# Substitutions in a nanobody designed against glycine cleavage system protein H

The target is glycine cleavage system protein H from Nocardia thailandica.

Target sequence: MPADLQYTKDHLWVRTEPQGSVTIGITDYGQQLLGDIVELVLPSIGAPVQAGSTGFEVSAVAGYRSFDAPVDGAVAETNPEAFRSPGAVDESPYDTWLLRVEPWCPLTGLLGAAEYQALVEADSRV

Starting nanobody, numbered sequentially rather than by an antibody scheme: EVQLVESGGGLVQAGGSLRLSCVASGITISGNPLAWYRQPPGNERDWVATIYGTKTYYADSVKGRFTVSRDNAKNTLYLQMNSLEPEDTATYYCWDITNRIWGQGTLVTVSS

All structures here, and all verdicts on whether binding rises, falls or holds, come from computation rather than measurement.

## Step 1: Phenylalanine in place of Tyr57

The binder's Tyr57, in CDR2, rests against target Gly46 and Ala74. With phenylalanine there, is the predicted binder better, worse or equivalent?

Result: Far worse. No reliable binding pose emerges. Only the hydroxyl is removed, so it seems to matter, although the starting contacts do not show why.

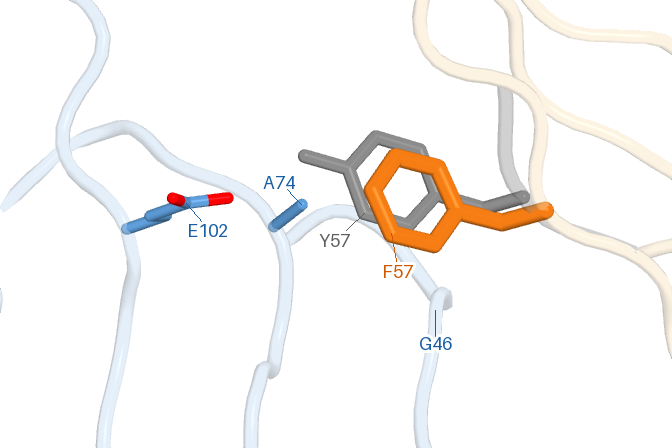
Phenylalanine in place of Tyr57 near target Gly46, Ala74 and Glu102, with the old side chain gray, the new one orange and the target blue. Each close-up shows one of several predicted models, with close polar atoms joined by dashes; only those that persist from model to model count as bonds in the text.

## Step 2: Isoleucine in place of Tyr52

Tyr52, also in the binder's CDR2, lies against target Trp104. If it becomes isoleucine, which way does predicted binding move?

Result: Steeply downward. The complex becomes uncertain. A branched aliphatic side chain probably cannot reproduce the broad contact of an aromatic ring with tryptophan.

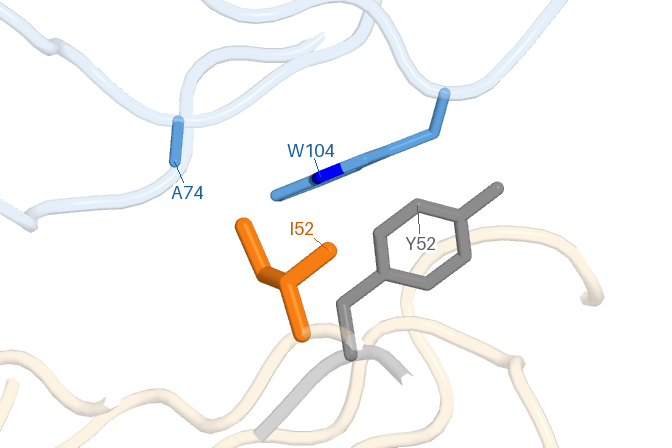
Isoleucine in place of Tyr52, with target Ala74 and Trp104.

## Step 3: Tyrosine in place of Arg100

In CDR3, the binder's Arg100 touches target Gln50 and hydrogen-bonds to the backbone of target Ala51. Does tyrosine bring stronger predicted binding?

Result: No, it weakens. The pose is unresolved. A rigid ring may fit poorly where flexible arginine can adapt.

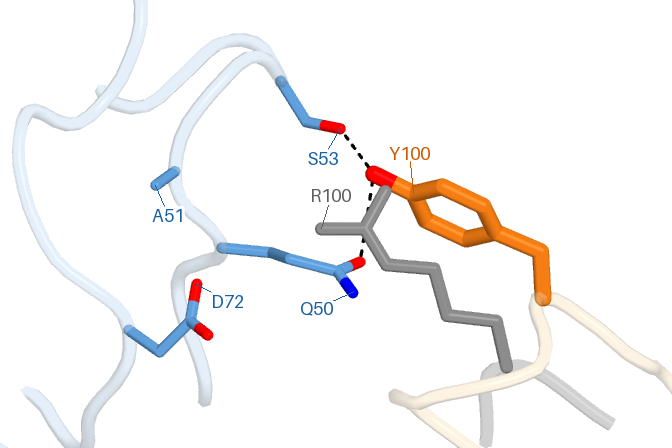
Tyrosine in place of Arg100, with target Gln50, Ala51 and Asp72.

## Step 4: Leucine in place of Ile97, proline in place of Arg100

The binder's Ile97, in CDR3, contacts target Pro48, Gln50 and Trp104, with a backbone hydrogen bond to Gln50. Do leucine here and proline in place of its neighbor Arg100 improve the design?

Result: It appears not; predicted binding worsens. No dependable pose is found. Leucine shifts the branch point and proline restricts the backbone, and either could be responsible.

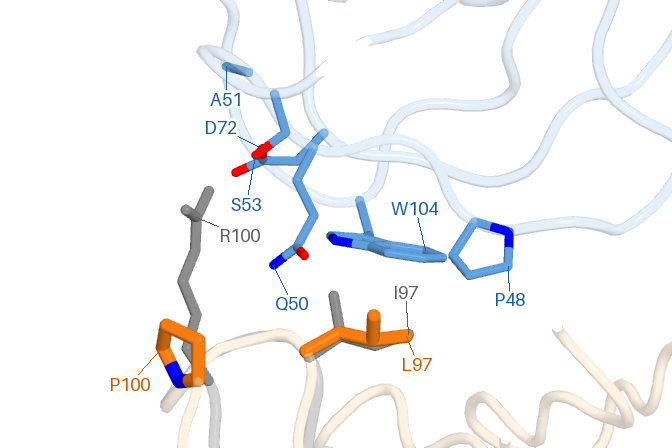
Leucine in place of Ile97 and proline in place of Arg100, with target Pro48, Gln50, Ala51 and Trp104.

## Step 5: Methionine in place of Thr50

The binder's Thr50, in CDR2, touches target Trp104. Is methionine here better, worse or equivalent?

Result: Worse, by prediction. The nanobody has no well-defined placement. The longer side chain may crowd a space suited to small, polar threonine.

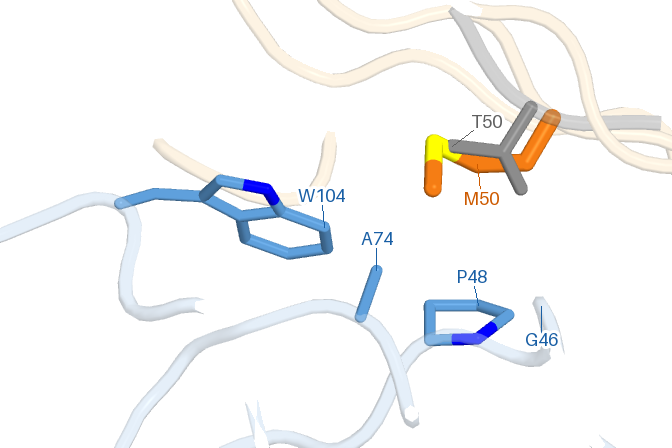
Methionine in place of Thr50, with target Gly46, Pro48 and Trp104.

## Step 6: Glycine in place of Ser30, serine in place of Thr54, arginine in place of Lys55

The binder's Ser30 (CDR1) and Thr54 (CDR2) make no lasting target contact, while Lys55 (CDR2) grazes target Glu102. With all three substitutions, where does predicted binding go?

Result: It stays about flat, and the starting design is kept. Gly30 and Ser54 remain out of contact, while Arg55 forms a salt bridge with target Glu102. An exposed charge pair may gain little over contact with water.

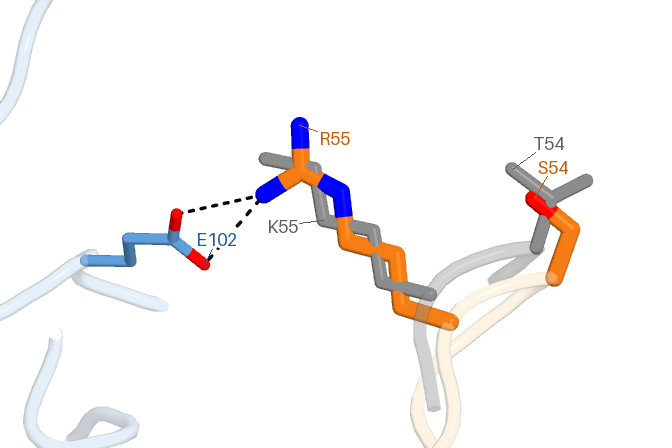
Arginine in place of Lys55 and serine in place of Thr54, with target Glu102.

## Step 7: Glycine in place of Arg100

Glycine removes the binder side chain that reaches target Gln50 and Ala51. Does stronger predicted binding result?

Result: No; it roughly matches the best design so far, which keeps Arg100. Gly100 makes no steady contact, and binder Ile97 lets go of target Gln50. However, binder Tyr37 and Trp95 meet target Pro48, and binder Thr50 hydrogen-bonds to the target's Gly46 backbone. These gains may offset the losses.

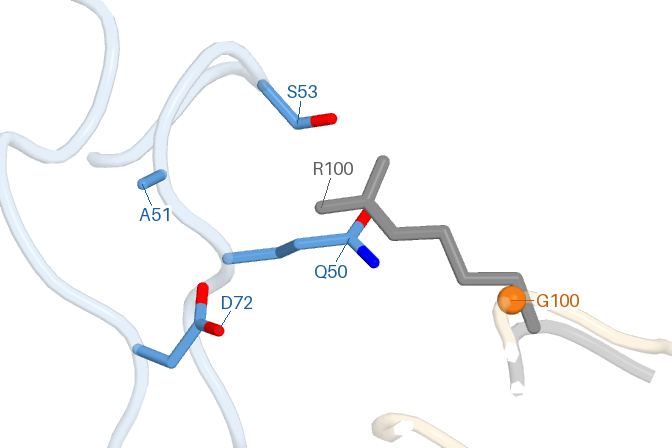
Glycine in place of Arg100, with target Gln50, Ala51 and Asp72.

## Step 8: Asparagine in place of Tyr52 and Ile97, aspartate in place of Tyr57

Together these binder residues cover target Gly46, Pro48, Gln50, Ala74 and Trp104. Do small polar side chains improve the design?

Result: It appears not; predicted binding is far worse. No credible pose remains. Losing so much nonpolar surface is a likely cause, though no single substitution can be blamed.

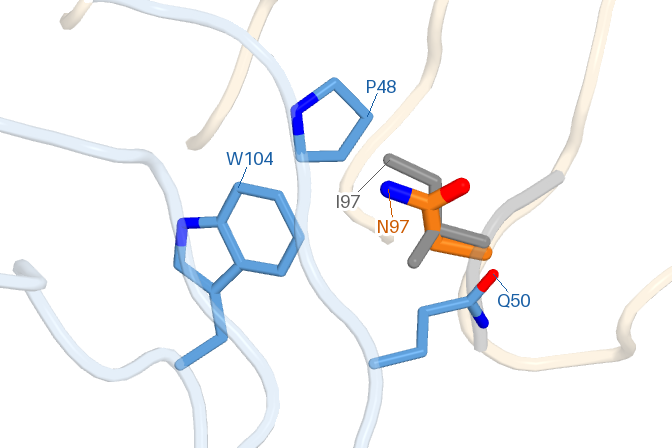
Asparagine in place of Ile97, laid onto the earlier pose, with target Pro48, Gln50 and Trp104.

## Step 9: Aspartate in place of Tyr57, lysine in place of Arg100

The binder's Tyr57 covers target Gly46 and Ala74, and its Arg100 reaches target Gln50 and Ala51. Is this pair of substitutions better, worse or equivalent?

Result: Far worse in the prediction. The pose is again uncertain. Aspartate plausibly trades a useful ring for a charge near acidic target Glu102, but lysine's share is unknown.

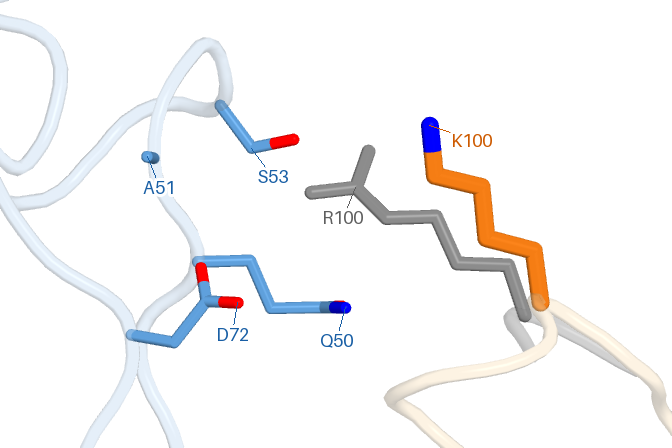
Lysine in place of Arg100, laid onto the earlier pose, with target Gln50, Ala51 and Asp72.

## Step 10: Methionine in place of Ile97

The binder's Ile97 sits among target Pro48, Gln50 and Trp104. If it becomes methionine, which way does predicted binding move?

Result: Upward, and this becomes the best design so far. Met97 keeps those contacts and the backbone hydrogen bond to target Gln50, and also reaches target Asp72. Its flexible, unbranched chain probably follows the surface more closely.

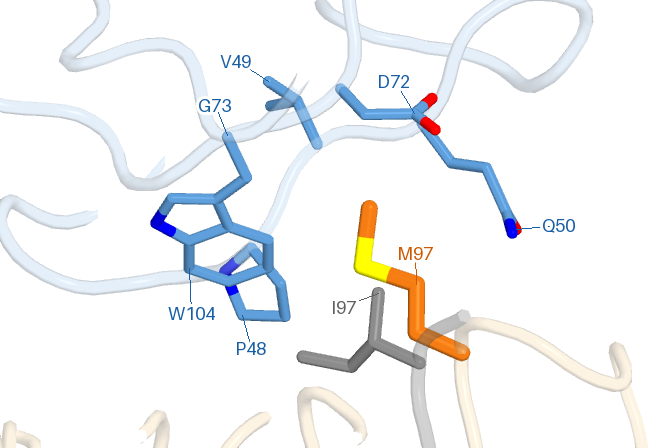
Methionine in place of Ile97, with target Pro48, Gln50, Asp72 and Trp104.

## Step 11: Alanine in place of Pro33

The binder's Pro33, in CDR1, leans on target Trp104. Does alanine strengthen predicted binding of the Met97 design?

Result: No, it weakens greatly. No trustworthy pose appears. With the rest of this design unchanged, proline's contact or its stiffening of the loop may be needed.

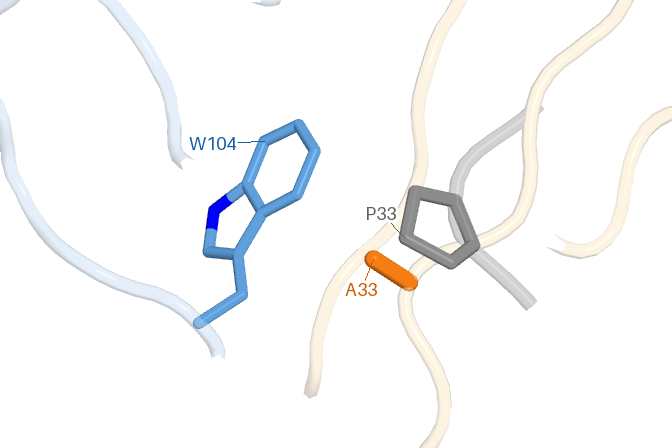
Alanine in place of Pro33, with target Trp104.

## Step 12: Alanine in place of Pro33, tryptophan in place of Tyr57

In the best design so far, binder Pro33 touches target Trp104, while binder Tyr57 contacts target Gly46 and Ala74 and now hydrogen-bonds to target Glu102. Does substituting both improve it?

Result: It appears not; predicted binding falls sharply. The pose is unresolved, as with alanine alone, so the larger ring does not appear to compensate.

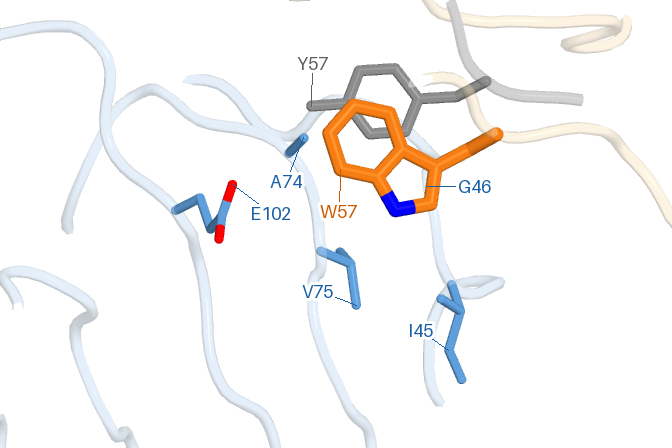
Tryptophan in place of Tyr57, with target Ile45, Gly46, Ala74 and Glu102.

## Step 13: Phenylalanine in place of Tyr52, tryptophan in place of Tyr57

The binder's Tyr52 meets target Trp104, and its Tyr57 meets target Gly46, Ala74 and Glu102. Are these aromatic exchanges better, worse or equivalent?

Result: Predicted to be worse. Both rings keep their nonpolar contacts, but the hydrogen bond to target Glu102 disappears, as does binder Met97's to target Gln50. Binder Tyr37 gains target Pro48 and binder Thr50 bonds to the target's Gly46 backbone, apparently without making up the loss.

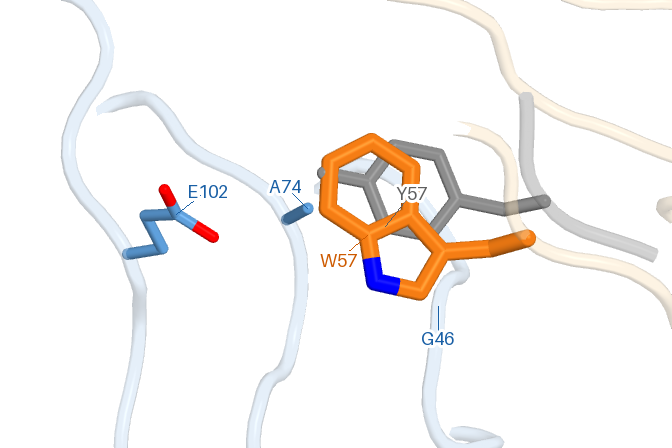
Tryptophan in place of Tyr57, with target Gly46, Ala74 and Glu102.

## Step 14: Tryptophan in place of Tyr57

If the binder keeps Tyr52 and changes only Tyr57, its link to target Gly46, Ala74 and Glu102, where does predicted binding go?

Result: Downward. Trp57 still covers target Gly46 and Ala74, and binder Thr50 gains the Gly46 backbone hydrogen bond. The lost bond to target Glu102 probably costs more in this setting, which could also explain step 13.

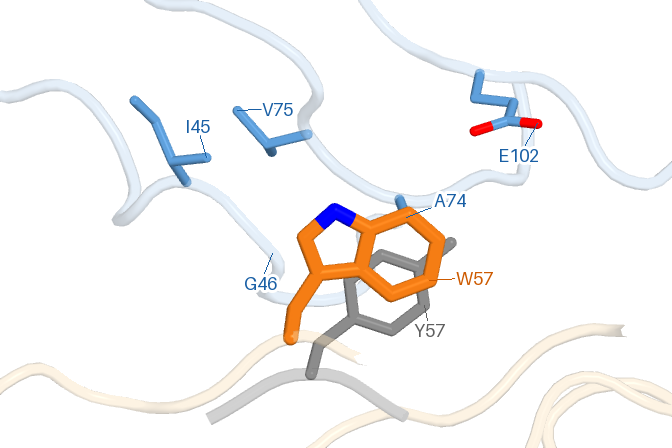
Tryptophan alone in place of Tyr57, with target Ile45, Gly46, Ala74 and Glu102.

## Step 15: Alanine in place of Pro33, tryptophan in place of Tyr57, glycine in place of Met97

This repeats the substitutions of step 12 and also removes the binder's Met97 side chain, which touches target Pro48, Gln50, Asp72 and Trp104. Does stronger predicted binding result?

Result: Yes, and all three are carried forward. Gly97 makes a backbone hydrogen bond to target Trp104, Ala33 touches that residue, and Trp57 extends to target Ile45, though without the bond to Glu102. Binder Thr50 leaves target Trp104 and bonds to the Gly46 backbone, while binder Tyr37 and Tyr52 gain target Pro48 and Glu102, respectively.

Only glycine separates this design from step 12, so it makes the difference in this combination, perhaps by letting the surfaces settle together. Its effect alone is untested.

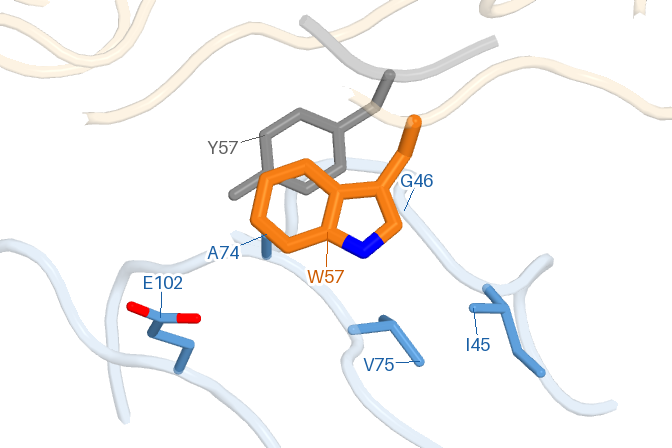
Tryptophan in place of Tyr57, with target Ile45, Gly46, Ala74, Val75 and Glu102.

## Step 16: Phenylalanine in place of Tyr52, proline in place of Thr98

The binder's Tyr52 now contacts target Glu102 and Trp104, while its Thr98, in CDR3, only brushes Trp104. Do these substitutions improve the design?

Result: It appears so; predicted binding rises, and both are kept. Phe52 adds target Pro103 to its contacts, and Pro98 rests against target Trp104. Closer nonpolar packing or a stiffer CDR3 could explain the gain, which neither substitution can claim alone.

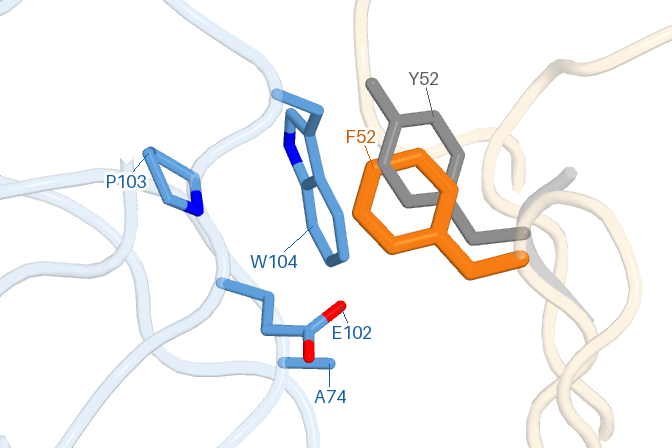
Phenylalanine in place of Tyr52, with target Glu102, Pro103 and Trp104.

## Step 17: Tryptophan in place of Gly97

The binder's Gly97 holds target Trp104 through a backbone hydrogen bond. Is tryptophan here better, worse or equivalent?

Result: Far worse, by prediction. Trp97 contacts target Gln50, Asp72 and Trp104, but the hydrogen bond is gone and the pose shifts. Binder Thr50 and Trp57 gain target Trp104, and binder Pro98 gains target Cys105. Meanwhile, binder Tyr37 loses target Pro48, and binder Trp47 loses target Ser44 and Gly46. The rigid bulk probably levers the framework away.

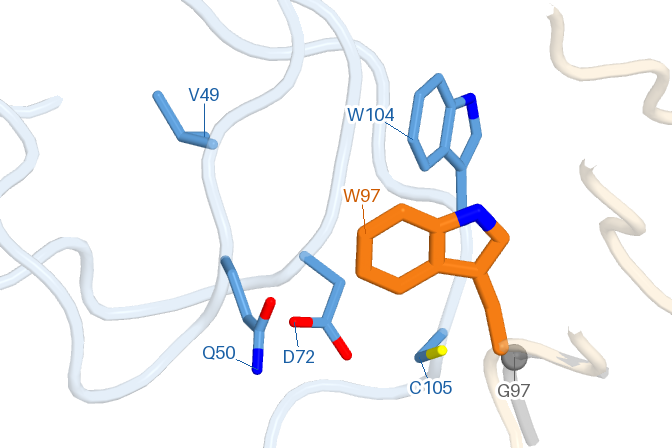
Tryptophan in place of Gly97, the old binder laid onto the new pose, with target Gln50, Asp72, Trp104 and Cys105.

## What this target wants from a binder

The best design overall comes from step 16, carrying Ala33, Phe52, Trp57, Gly97 and Pro98. Its predicted binding is far better than that of the start, and its interface is modelled with confidence.

Final sequence: EVQLVESGGGLVQAGGSLRLSCVASGITISGNALAWYRQPPGNERDWVATIFGTKTWYADSVKGRFTVSRDNAKNTLYLQMNSLEPEDTATYYCWDGPNRIWGQGTLVTVSS

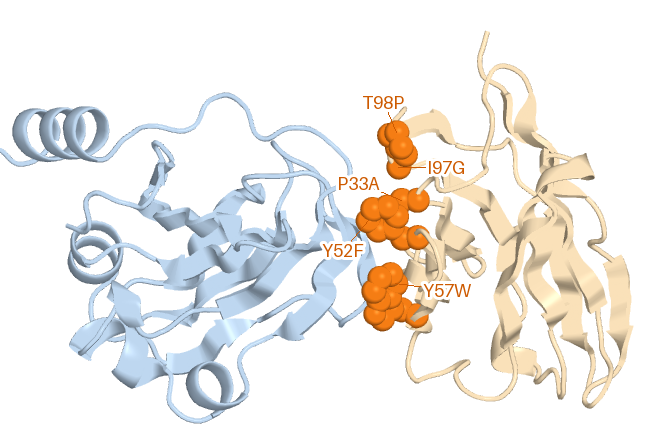
The final complex, with the target pale blue, the binder pale orange and side chains that differ from the start as orange spheres.

The predictions favor surrounding target Trp104 with nonpolar groups: binder Ala33, an aromatic ring at 52, Trp95 and Pro98, together with a backbone hydrogen bond from Gly97. They also favor aromatic cover for the target's stretch from Ser44 to Pro48, supplied by binder Tyr37, Trp47 and Trp57, with small Thr50 bonding to the Gly46 backbone.

At the edges, binder Lys55 and Arg100 form salt bridges with target Glu102 and Asp72, respectively, although arginine at 55 and glycine at 100 change little in earlier designs.

The predictions disfavor isoleucine at binder position 52, phenylalanine at 57, methionine at 50, tyrosine at 100, tryptophan at 97, and replacing the nonpolar center with small polar residues. Context matters, because Ala33 and Trp57 each lower predicted binding alongside Met97, yet are favored together with Gly97.